Interviewer: Begin with a cysteine. It sits in a loop near the start of ferredoxin, a small iron-sulfur protein that carries electrons, and it lies under the antibody discussed here.
The target, ferredoxin: MLKIIHYRNKCIGCGVCIEHTPDCWFIDLDGKARLKGSMKKKDFYVRDVTQVEVAENEQAAKDCPVKIIKVLK
The starting design, an antibody Fv, heavy chain then light chain: VH: EVQLVESGGGLVQPKGSLKLSCAASGFTFSNYIMNWVRQAPGKGLEWVARIYPSQGGIVTYYADSVKDRFTISRDDSQSMLYLQMNNLKTEDTAMYYCVRGFIPYWGQGTSVTVSS VL: DIQMTQSPASLSASVGETVTITCRASGNVLNALAWFQQKQGKSPQLLVYNANSLADGVPSRFSGSGSGTQYSLKINSLQPEDFGSYYCQHYYGVPWTFGGGTKLEIK

The two are predicted to dock like this:
């Protein structure tokens, strides 16, 4: 059960996640990153991911300055 | 290899206009946030403008010192970043750098001199 | 807008000395802070990002520290190639702002 969680309301719009994996992320009109295909929950966005996407998003999570990307394995 | 090559600088009179270009290669330009940063002679660094990847619309931000005078734009099909500078002032005299992304890669710069 | 106050503006030091440059942010930047070195006639080069992460290829004598509104760059055992200008920058939202710079000169 491979998932990515994004606490989007804390995003600062730095774009590092897009630089790591542009297939997973884009900058929306409010200047914040959005995980493509994610579902909004109360406090976060969540999406199932493939094993290849896990590796790329672990780097995005590491380099996110506000540490709001979580990879669940 | 990543390259950012700025051009279009030169000598211009106050209230004049210039358009700077930055030719990008060695990466997928359309995926990156791009910035202009400038440095007046013997002075520090000043961020000028930012443009986001164009998915979902155009998102741009400007420093207050250039707002309503400068326009950042990009052409993803040609991998080009632009800065249209209008109503130039002597305080706009600087080296202008094209800067890719958050973990930044800097171009070599193009010099703009605004003088009567 | 968050302003970065960098000190000192200039610093004279000898090879082998240890120096510290500081930046104070007017608001919390949550470690979204970088340090750059600029040698005369060259583009800035990244030293440290996310407050304390050393960029690839940067010597281990450089280190960053701090949190919240207070950040520092430390250079241990200065080498001849370390003289130049240093800038901090925050990237906690827009606009980005830079510190005023520190010119590090040989004594």
What surrounds that cysteine?

Designer: It is the target's C14, in the loop from I12 to G15. Beside it, a helix offers V16, I18 and E19, a strand offers F26, I27 and D28, and D63, P65 and V66 lie close by. In the starting design, heavy-chain F102 rests on C14 and V16, while light-chain L30, N50, Y91 and Y92 cover V66, D63, P65 and I12. Numbers run straight along each chain, not by an antibody scheme. The structures and every binding effect described here come from a prediction model, not a laboratory test.

Interviewer: Step 1 is heavy-chain Y52→S + P104→R. What is the expected affinity change?

Designer: Y52, in CDR-H2, lies against the target's I27, and its side chain hydrogen-bonds to the backbone of G13. P104, in CDR-H3, has no lasting contact. The predicted change is an increase, so both edits enter the parent sequence. S52 still meets I27 but gives up the G13 bond, which heavy-chain R50 now makes. Heavy-chain Y32 gains P22 and Q55 bonds to K36, while F102 leaves C14. R50's long, polar side chain probably covers for the lost bond, but the two edits can't be separated.

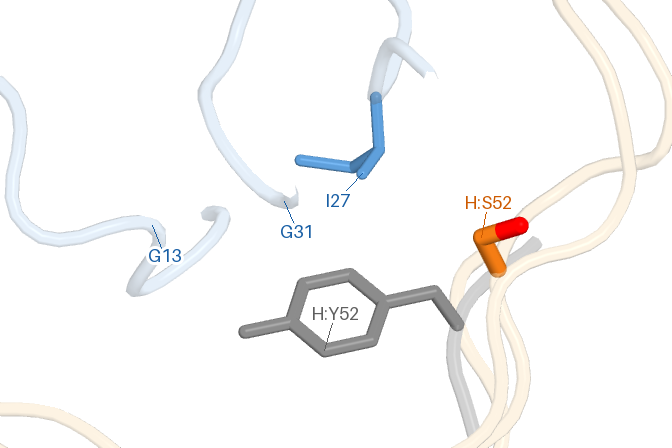
Heavy-chain Y52→S near the target's G13, I27 and G31, with the old side chain gray, the new one orange and the target's residues blue. In every panel, a dashed line is a polar contact in that particular model; the text goes by what most predictions agree on, which may be fewer bonds.

Interviewer: Step 2 is heavy-chain S52→T + Y105→L and light-chain G93→K. Summarise the binding consequence.

Designer: S52 sits on the target's I27. Y105, in CDR-H3, grazes E19, and G93, in CDR-L3, grazes I12. Predicted binding is essentially unaltered, and the parent sequence stays. T52 keeps I27, while L105 and K93 hold nothing lasting. F102 regains C14 but loses its packing on E19, and heavy-chain R100 loses a salt bridge to E19. Those gains and losses may roughly cancel.

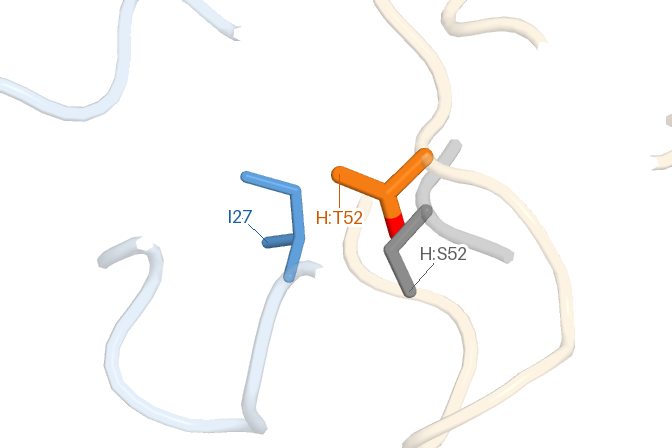
Heavy-chain S52→T beside the target's I27.

Interviewer: Step 3 is light-chain Y49→F + Y91→I. Does binding survive intact?

Designer: Y49, a framework residue, contacts the target's D63 and hydrogen-bonds to it. Y91, in CDR-L3, lies on P65. No, binding is predicted to weaken, and the edits are dropped. The model gives no trustworthy placement for the variant, so there are no new contacts to read. Losing the aromatic ring over P65 is a plausible contributor, but the edits came as a pair.

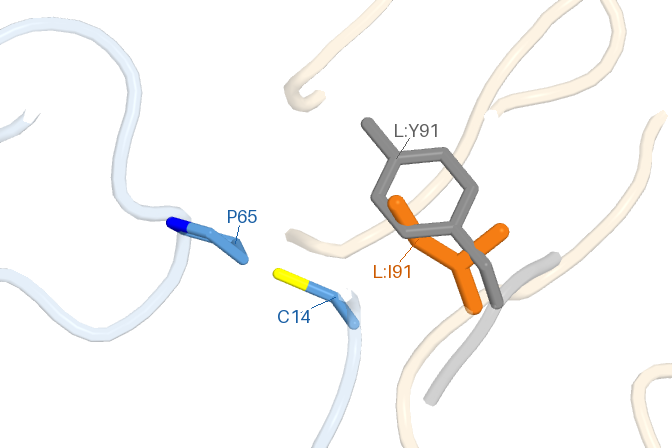
Light-chain Y91→I near the target's C14 and P65.

Interviewer: Step 4 is heavy-chain G56→Y and light-chain A32→Y. Say what they do to the interaction.

Designer: G56, in CDR-H2, skims the target's F26, D28 and L29. A32, in CDR-L1, sits on P65. Together the edits are predicted to loosen the interaction badly, and the parent sequence stands. The variant's pose can't be relied on. Both edits put a large ring where a tiny side chain fits, so crowding is a reasonable inference, at either site or both.

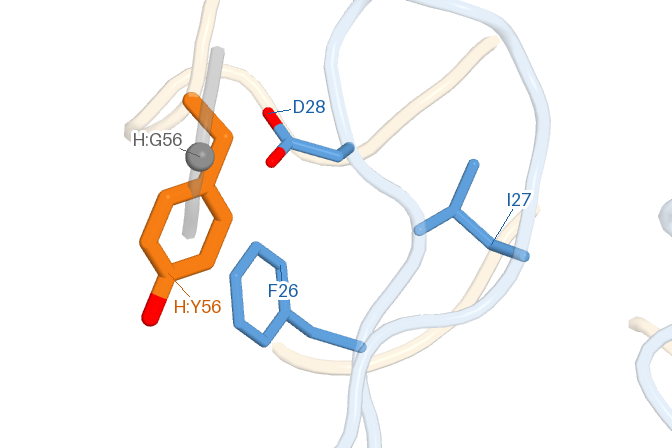
Heavy-chain G56→Y, laid onto the earlier design's pose, near the target's F26, I27 and D28.

Interviewer: Step 5 is light-chain Y49→A + Y91→V. Where does the variant land relative to the parent sequence?

Designer: The old contacts are Y49 with the target's D63, including a hydrogen bond, and Y91 with P65. The variant is predicted to land far below, so neither edit is kept. Again the model can't settle on a pose. V91 is smaller than tyrosine and has no ring to lay over P65, which may matter, though A49 changes at the same time.

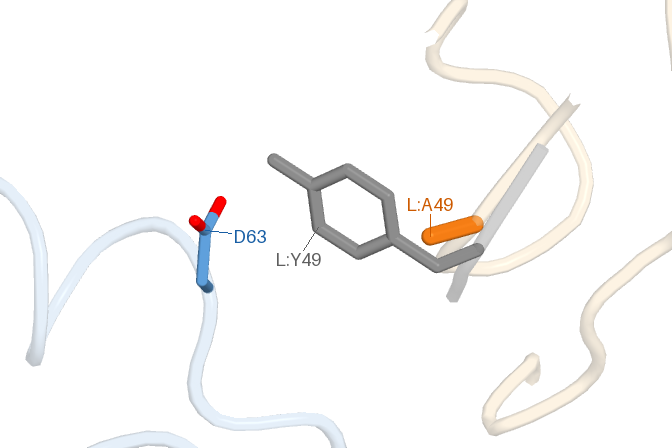
Light-chain Y49→A, laid onto the earlier design's pose, beside the target's D63.

Interviewer: Step 6 is heavy-chain G56→L and light-chain Y91→R. How do they rate?

Designer: G56 skims the target's F26, D28 and L29, and Y91 covers P65. Harmful, most likely, and by a large margin in the prediction; the parent sequence is unchanged. No dependable contacts emerge. At 91, a charged, flexible side chain is a poor stand-in for a ring against proline. L56 also adds bulk, so the blame can't be assigned.

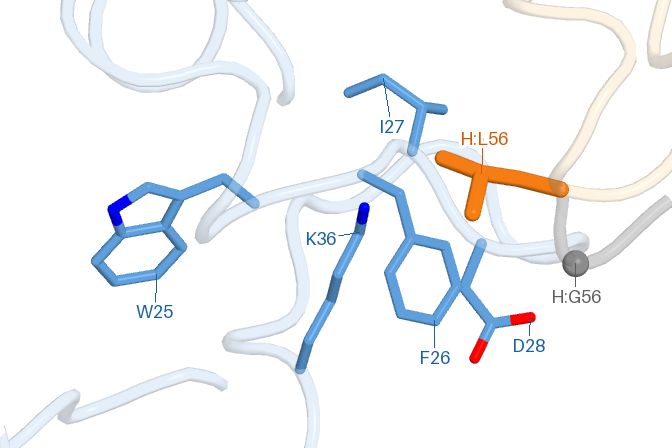
Heavy-chain G56→L near the target's W25, F26, I27, D28 and K36.

Interviewer: Step 7 is heavy-chain G57→L + F102→R and light-chain A32→G. What is the expected affinity change?

Designer: G57, in CDR-H2, brushes the target's I27 and L29. F102, in CDR-H3, lies on V16 and E19, and its backbone hydrogen-bonds to E19. A32 touches P65. The model predicts a large decrease, so all three edits are left out. It offers no firm pose. Putting a charge where F102 meets greasy V16 is a likely problem, but three edits moved at once.

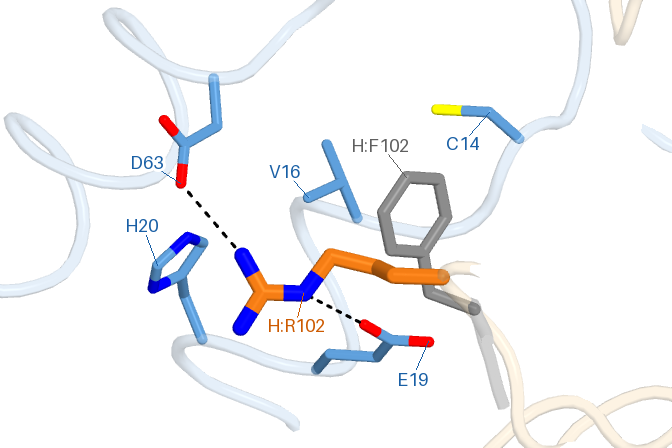
Heavy-chain F102→R near the target's C14, V16, E19, H20 and D63.

Interviewer: Step 8 is heavy-chain N31→L + Y32→E. Summarise the binding consequence.

Designer: Both residues are in CDR-H1. N31 rests on the target's P22, and Y32 reaches I18, E19 and P22. Binding is predicted to be greatly reduced, and the parent sequence stays. The new contacts can't be read with confidence. E32 would bring a negative charge towards the target's negative E19, so repulsion is a fair inference, with L31's share unknown.

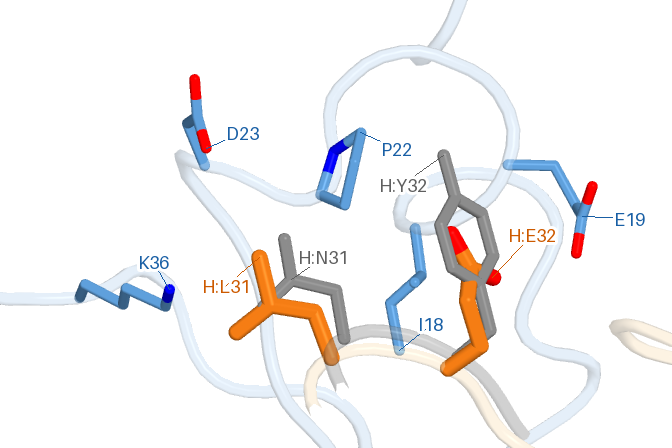
Heavy-chain N31→L and Y32→E, laid onto the earlier design's pose, near the target's I18, E19, P22, D23 and K36.

Interviewer: Step 9 is heavy-chain R50→V + V59→Y and light-chain Y92→R. Does binding survive intact?

Designer: R50, in CDR-H2, hydrogen-bonds through its side chain to the backbone of the target's G13. V59, also in CDR-H2, sits on L29, and Y92, in CDR-L3, sits on I12. No, it is predicted to weaken severely, and nothing carries forward. The variant has no reliable pose. V50 can't make a side-chain hydrogen bond, which may be part of the loss; the other two edits may contribute as well.

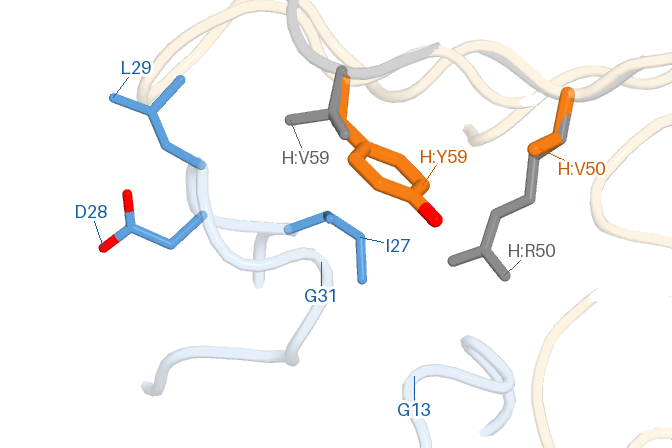
Heavy-chain R50→V and V59→Y, laid onto the earlier design's pose, near the target's G13, I27, D28, L29 and G31.

Interviewer: Step 10 is heavy-chain Q55→E + G56→P. Say what they do to the interaction.

Designer: Q55, in CDR-H2, touches the target's F26 and K36 and hydrogen-bonds to K36. G56 skims F26, D28 and L29. Nothing notable is predicted; the interaction holds, and the parent sequence is kept. E55 only grazes F26 and I27, while P56 settles against F26 and D28. The new proline contact may offset what position 55 loses.

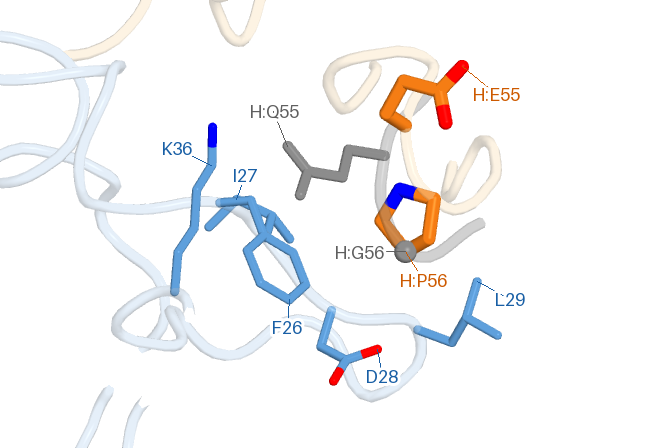
Heavy-chain Q55→E and G56→P near the target's F26, I27, D28, L29 and K36.

Interviewer: Step 11 is heavy-chain Y32→R + Q55→E. Where does the variant land?

Designer: Y32 lies over the target's I18, E19 and P22, and Q55 contacts F26 and K36, with a hydrogen bond to K36. The variant is predicted to land above the parent sequence and replaces it. R32 forms a salt bridge with E19, hydrogen-bonds to its backbone and keeps P22. E55 forms a salt bridge with K36. F102's backbone bond to E19 is lost. Opposite charges now meet at both positions, which probably helps, though the shares are unknown.

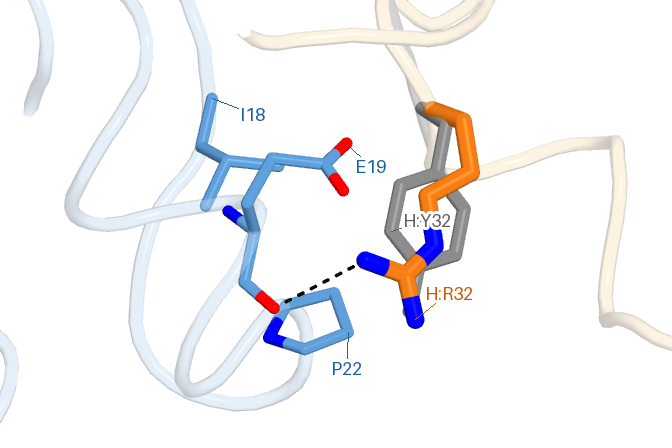
Heavy-chain Y32→R near the target's I18, E19 and P22.

Interviewer: Step 12 is light-chain L30→F + Y92→F. How do they rate?

Designer: L30, in CDR-L1, nestles against the target's V66, and Y92 against I12. Harmful, most likely, according to the model, so both edits are dropped. F92 keeps I12, but F30 has only a faint hold on P65 and V66. R50 gains a bond to the backbone of C14, evidently without rescuing the variant. The larger ring at 30 may simply fit V66 less well than leucine.

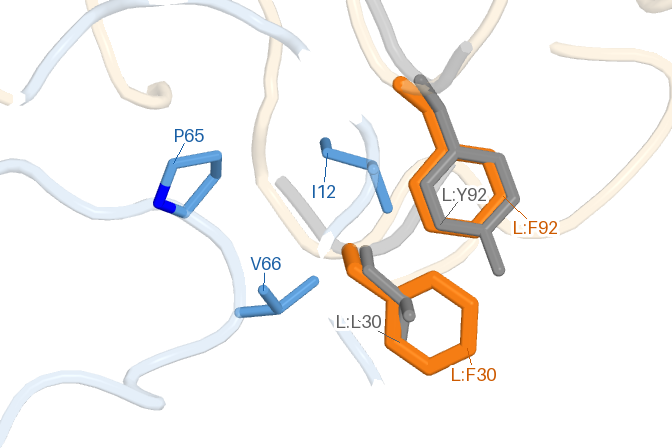
Light-chain L30→F and Y92→F near the target's I12, P65 and V66.

Interviewer: Step 13 is heavy-chain M34→F and light-chain Y49→L. What is the expected affinity change?

Designer: M34, in CDR-H1, makes no lasting contact. Y49 touches the target's D63 and hydrogen-bonds to it. The prediction is an increase, and both edits join the parent sequence. L49 stays against D63 without the bond, and F34 still touches nothing lastingly. Elsewhere, heavy-chain I33 reaches G15, R50 bonds to the backbone of C14, and light-chain W96 meets C14. These gains may outweigh the lost bond, but the contacts don't show which edit brings them.

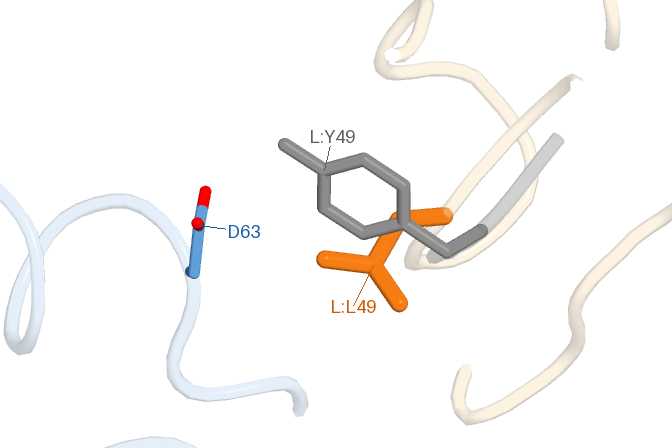
Light-chain Y49→L beside the target's D63.

Interviewer: Step 14 is heavy-chain G101→H and light-chain N50→Y. Summarise the binding consequence.

Designer: G101, in CDR-H3, grazes the target's E19. N50, in CDR-L2, hydrogen-bonds through its side chain to the backbone of D63 and lies on P65. Binding is predicted to be greatly reduced, and the parent sequence remains. H101 gains C14 and G15, Y50 moves onto V16 and D63, and F102's backbone again bonds to E19. But I33 loses G15, R50 loses C14 and Y91 loses P65. The two bulkier side chains may displace good neighbours.

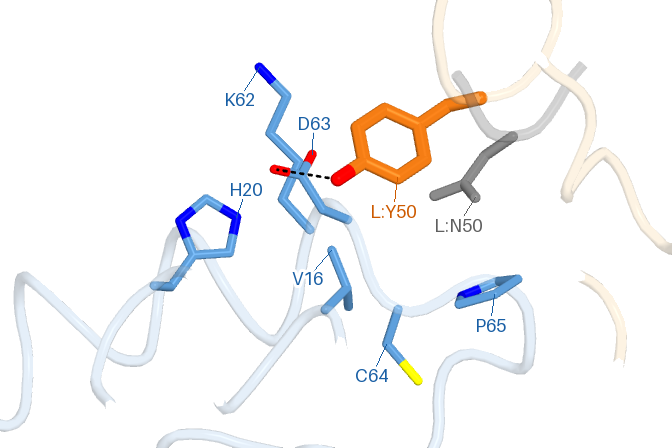
Light-chain N50→Y near the target's V16, H20, K62, D63, C64 and P65.

Interviewer: Step 15 is heavy-chain S52→Y + G57→A and light-chain W96→F. Does binding survive intact?

Designer: S52 sits on the target's I27, G57 brushes I27 and L29, and W96, in CDR-L3, meets C14. Yes, and it is predicted to improve, so all three edits are carried forward. Y52 keeps I27, while A57 and F96 have no lasting contact. Heavy-chain S54 gains hydrogen bonds to the backbone of I27 and L29, and E55 trades K36 for F26. The S54 bonds are a plausible source of the gain, whichever edit allows them.

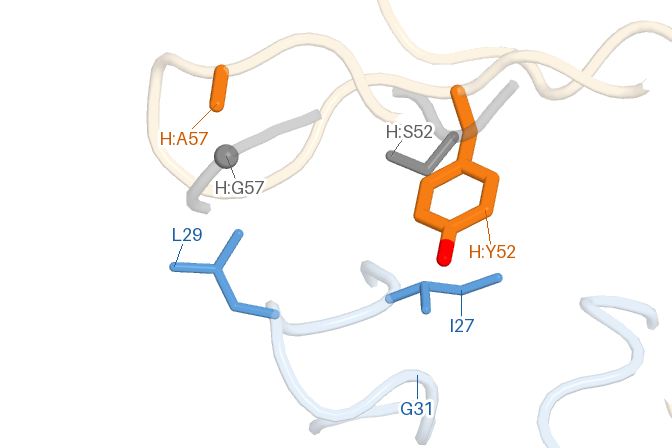
Heavy-chain S52→Y and G57→A near the target's I27, L29 and G31.

Interviewer: Step 16 is heavy-chain P53→E + Y105→M and light-chain S53→N. Say what they do to the interaction.

Designer: Heavy-chain P53, in CDR-H2, grazes the target's I27, Y105 grazes E19, and light-chain S53, in CDR-L2, grazes K62. The edits are predicted to loosen the interaction, so the parent sequence stands. N53 gains a hydrogen bond to D63 and S54 touches D28, but E53 still only grazes I27, M105 holds nothing and I33 loses G15. A charge beside greasy I27 may suit it poorly, though the contacts don't settle the cause.

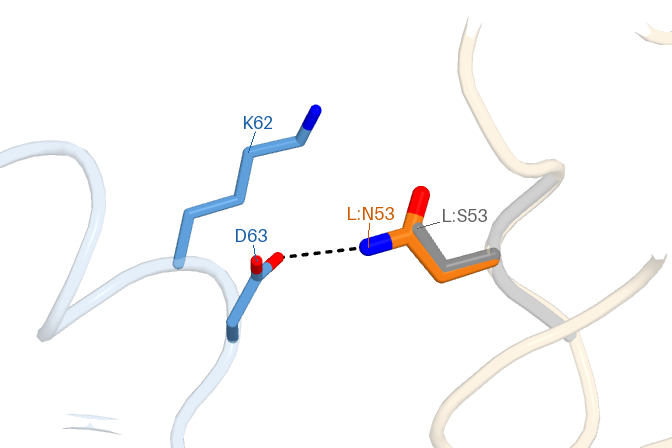
Light-chain S53→N near the target's K62 and D63.

Interviewer: Which sequence is the best overall?

Designer: The parent sequence from step 15, predicted to bind far better than the starting design. Position 52 is tyrosine again, as at the start, but in new surroundings.
The final design, heavy chain then light chain: VH: EVQLVESGGGLVQPKGSLKLSCAASGFTFSNRIFNWVRQAPGKGLEWVARIYPSEGAIVTYYADSVKDRFTISRDDSQSMLYLQMNNLKTEDTAMYYCVRGFIRYWGQGTSVTVSS VL: DIQMTQSPASLSASVGETVTITCRASGNVLNALAWFQQKQGKSPQLLVLNANSLADGVPSRFSGSGSGTQYSLKINSLQPEDFGSYYCQHYYGVPFTFGGGTKLEIK

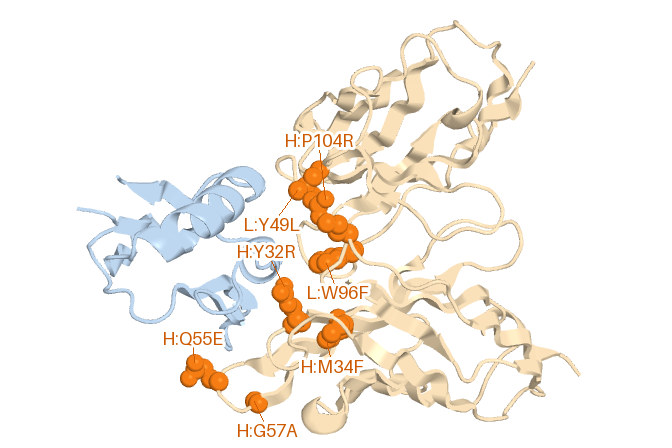
The whole final complex, with the target pale blue, the binder pale orange and the side chains that differ from the start shown as orange spheres.

Interviewer: So what does this target want from a binder?

Designer: The predictions favor positive charge at E19: heavy-chain R32 and R100 both form salt bridges there, while the variant with E32 fares far worse. Around the cysteine loop, they favor a long side chain that can hydrogen-bond to the backbone of G13 and C14, as R50 does, with greasy F102 over C14 and V16. Along the strand, Y52 and I33 cover I27, and S54 bonds to the backbone. Serine at 52 also serves in some backgrounds.

On the light chain, Y91 looks worth keeping on P65: isoleucine, valine and arginine all appear in weakened variants, though always with another edit. N50 suits the backbone of D63, L30 suits V66, and Y92 covers I12. Position 49 tolerates leucine, so its hydrogen bond to D63 seems dispensable.

What to avoid, on this evidence, is negative charge facing E19, charge in place of F102, and large side chains at heavy-chain G56, where proline is tolerated. Light-chain A32 is best left alone, since both larger and smaller replacements appear in failing combinations. Most of these edits came in groups, so they are leanings rather than rules.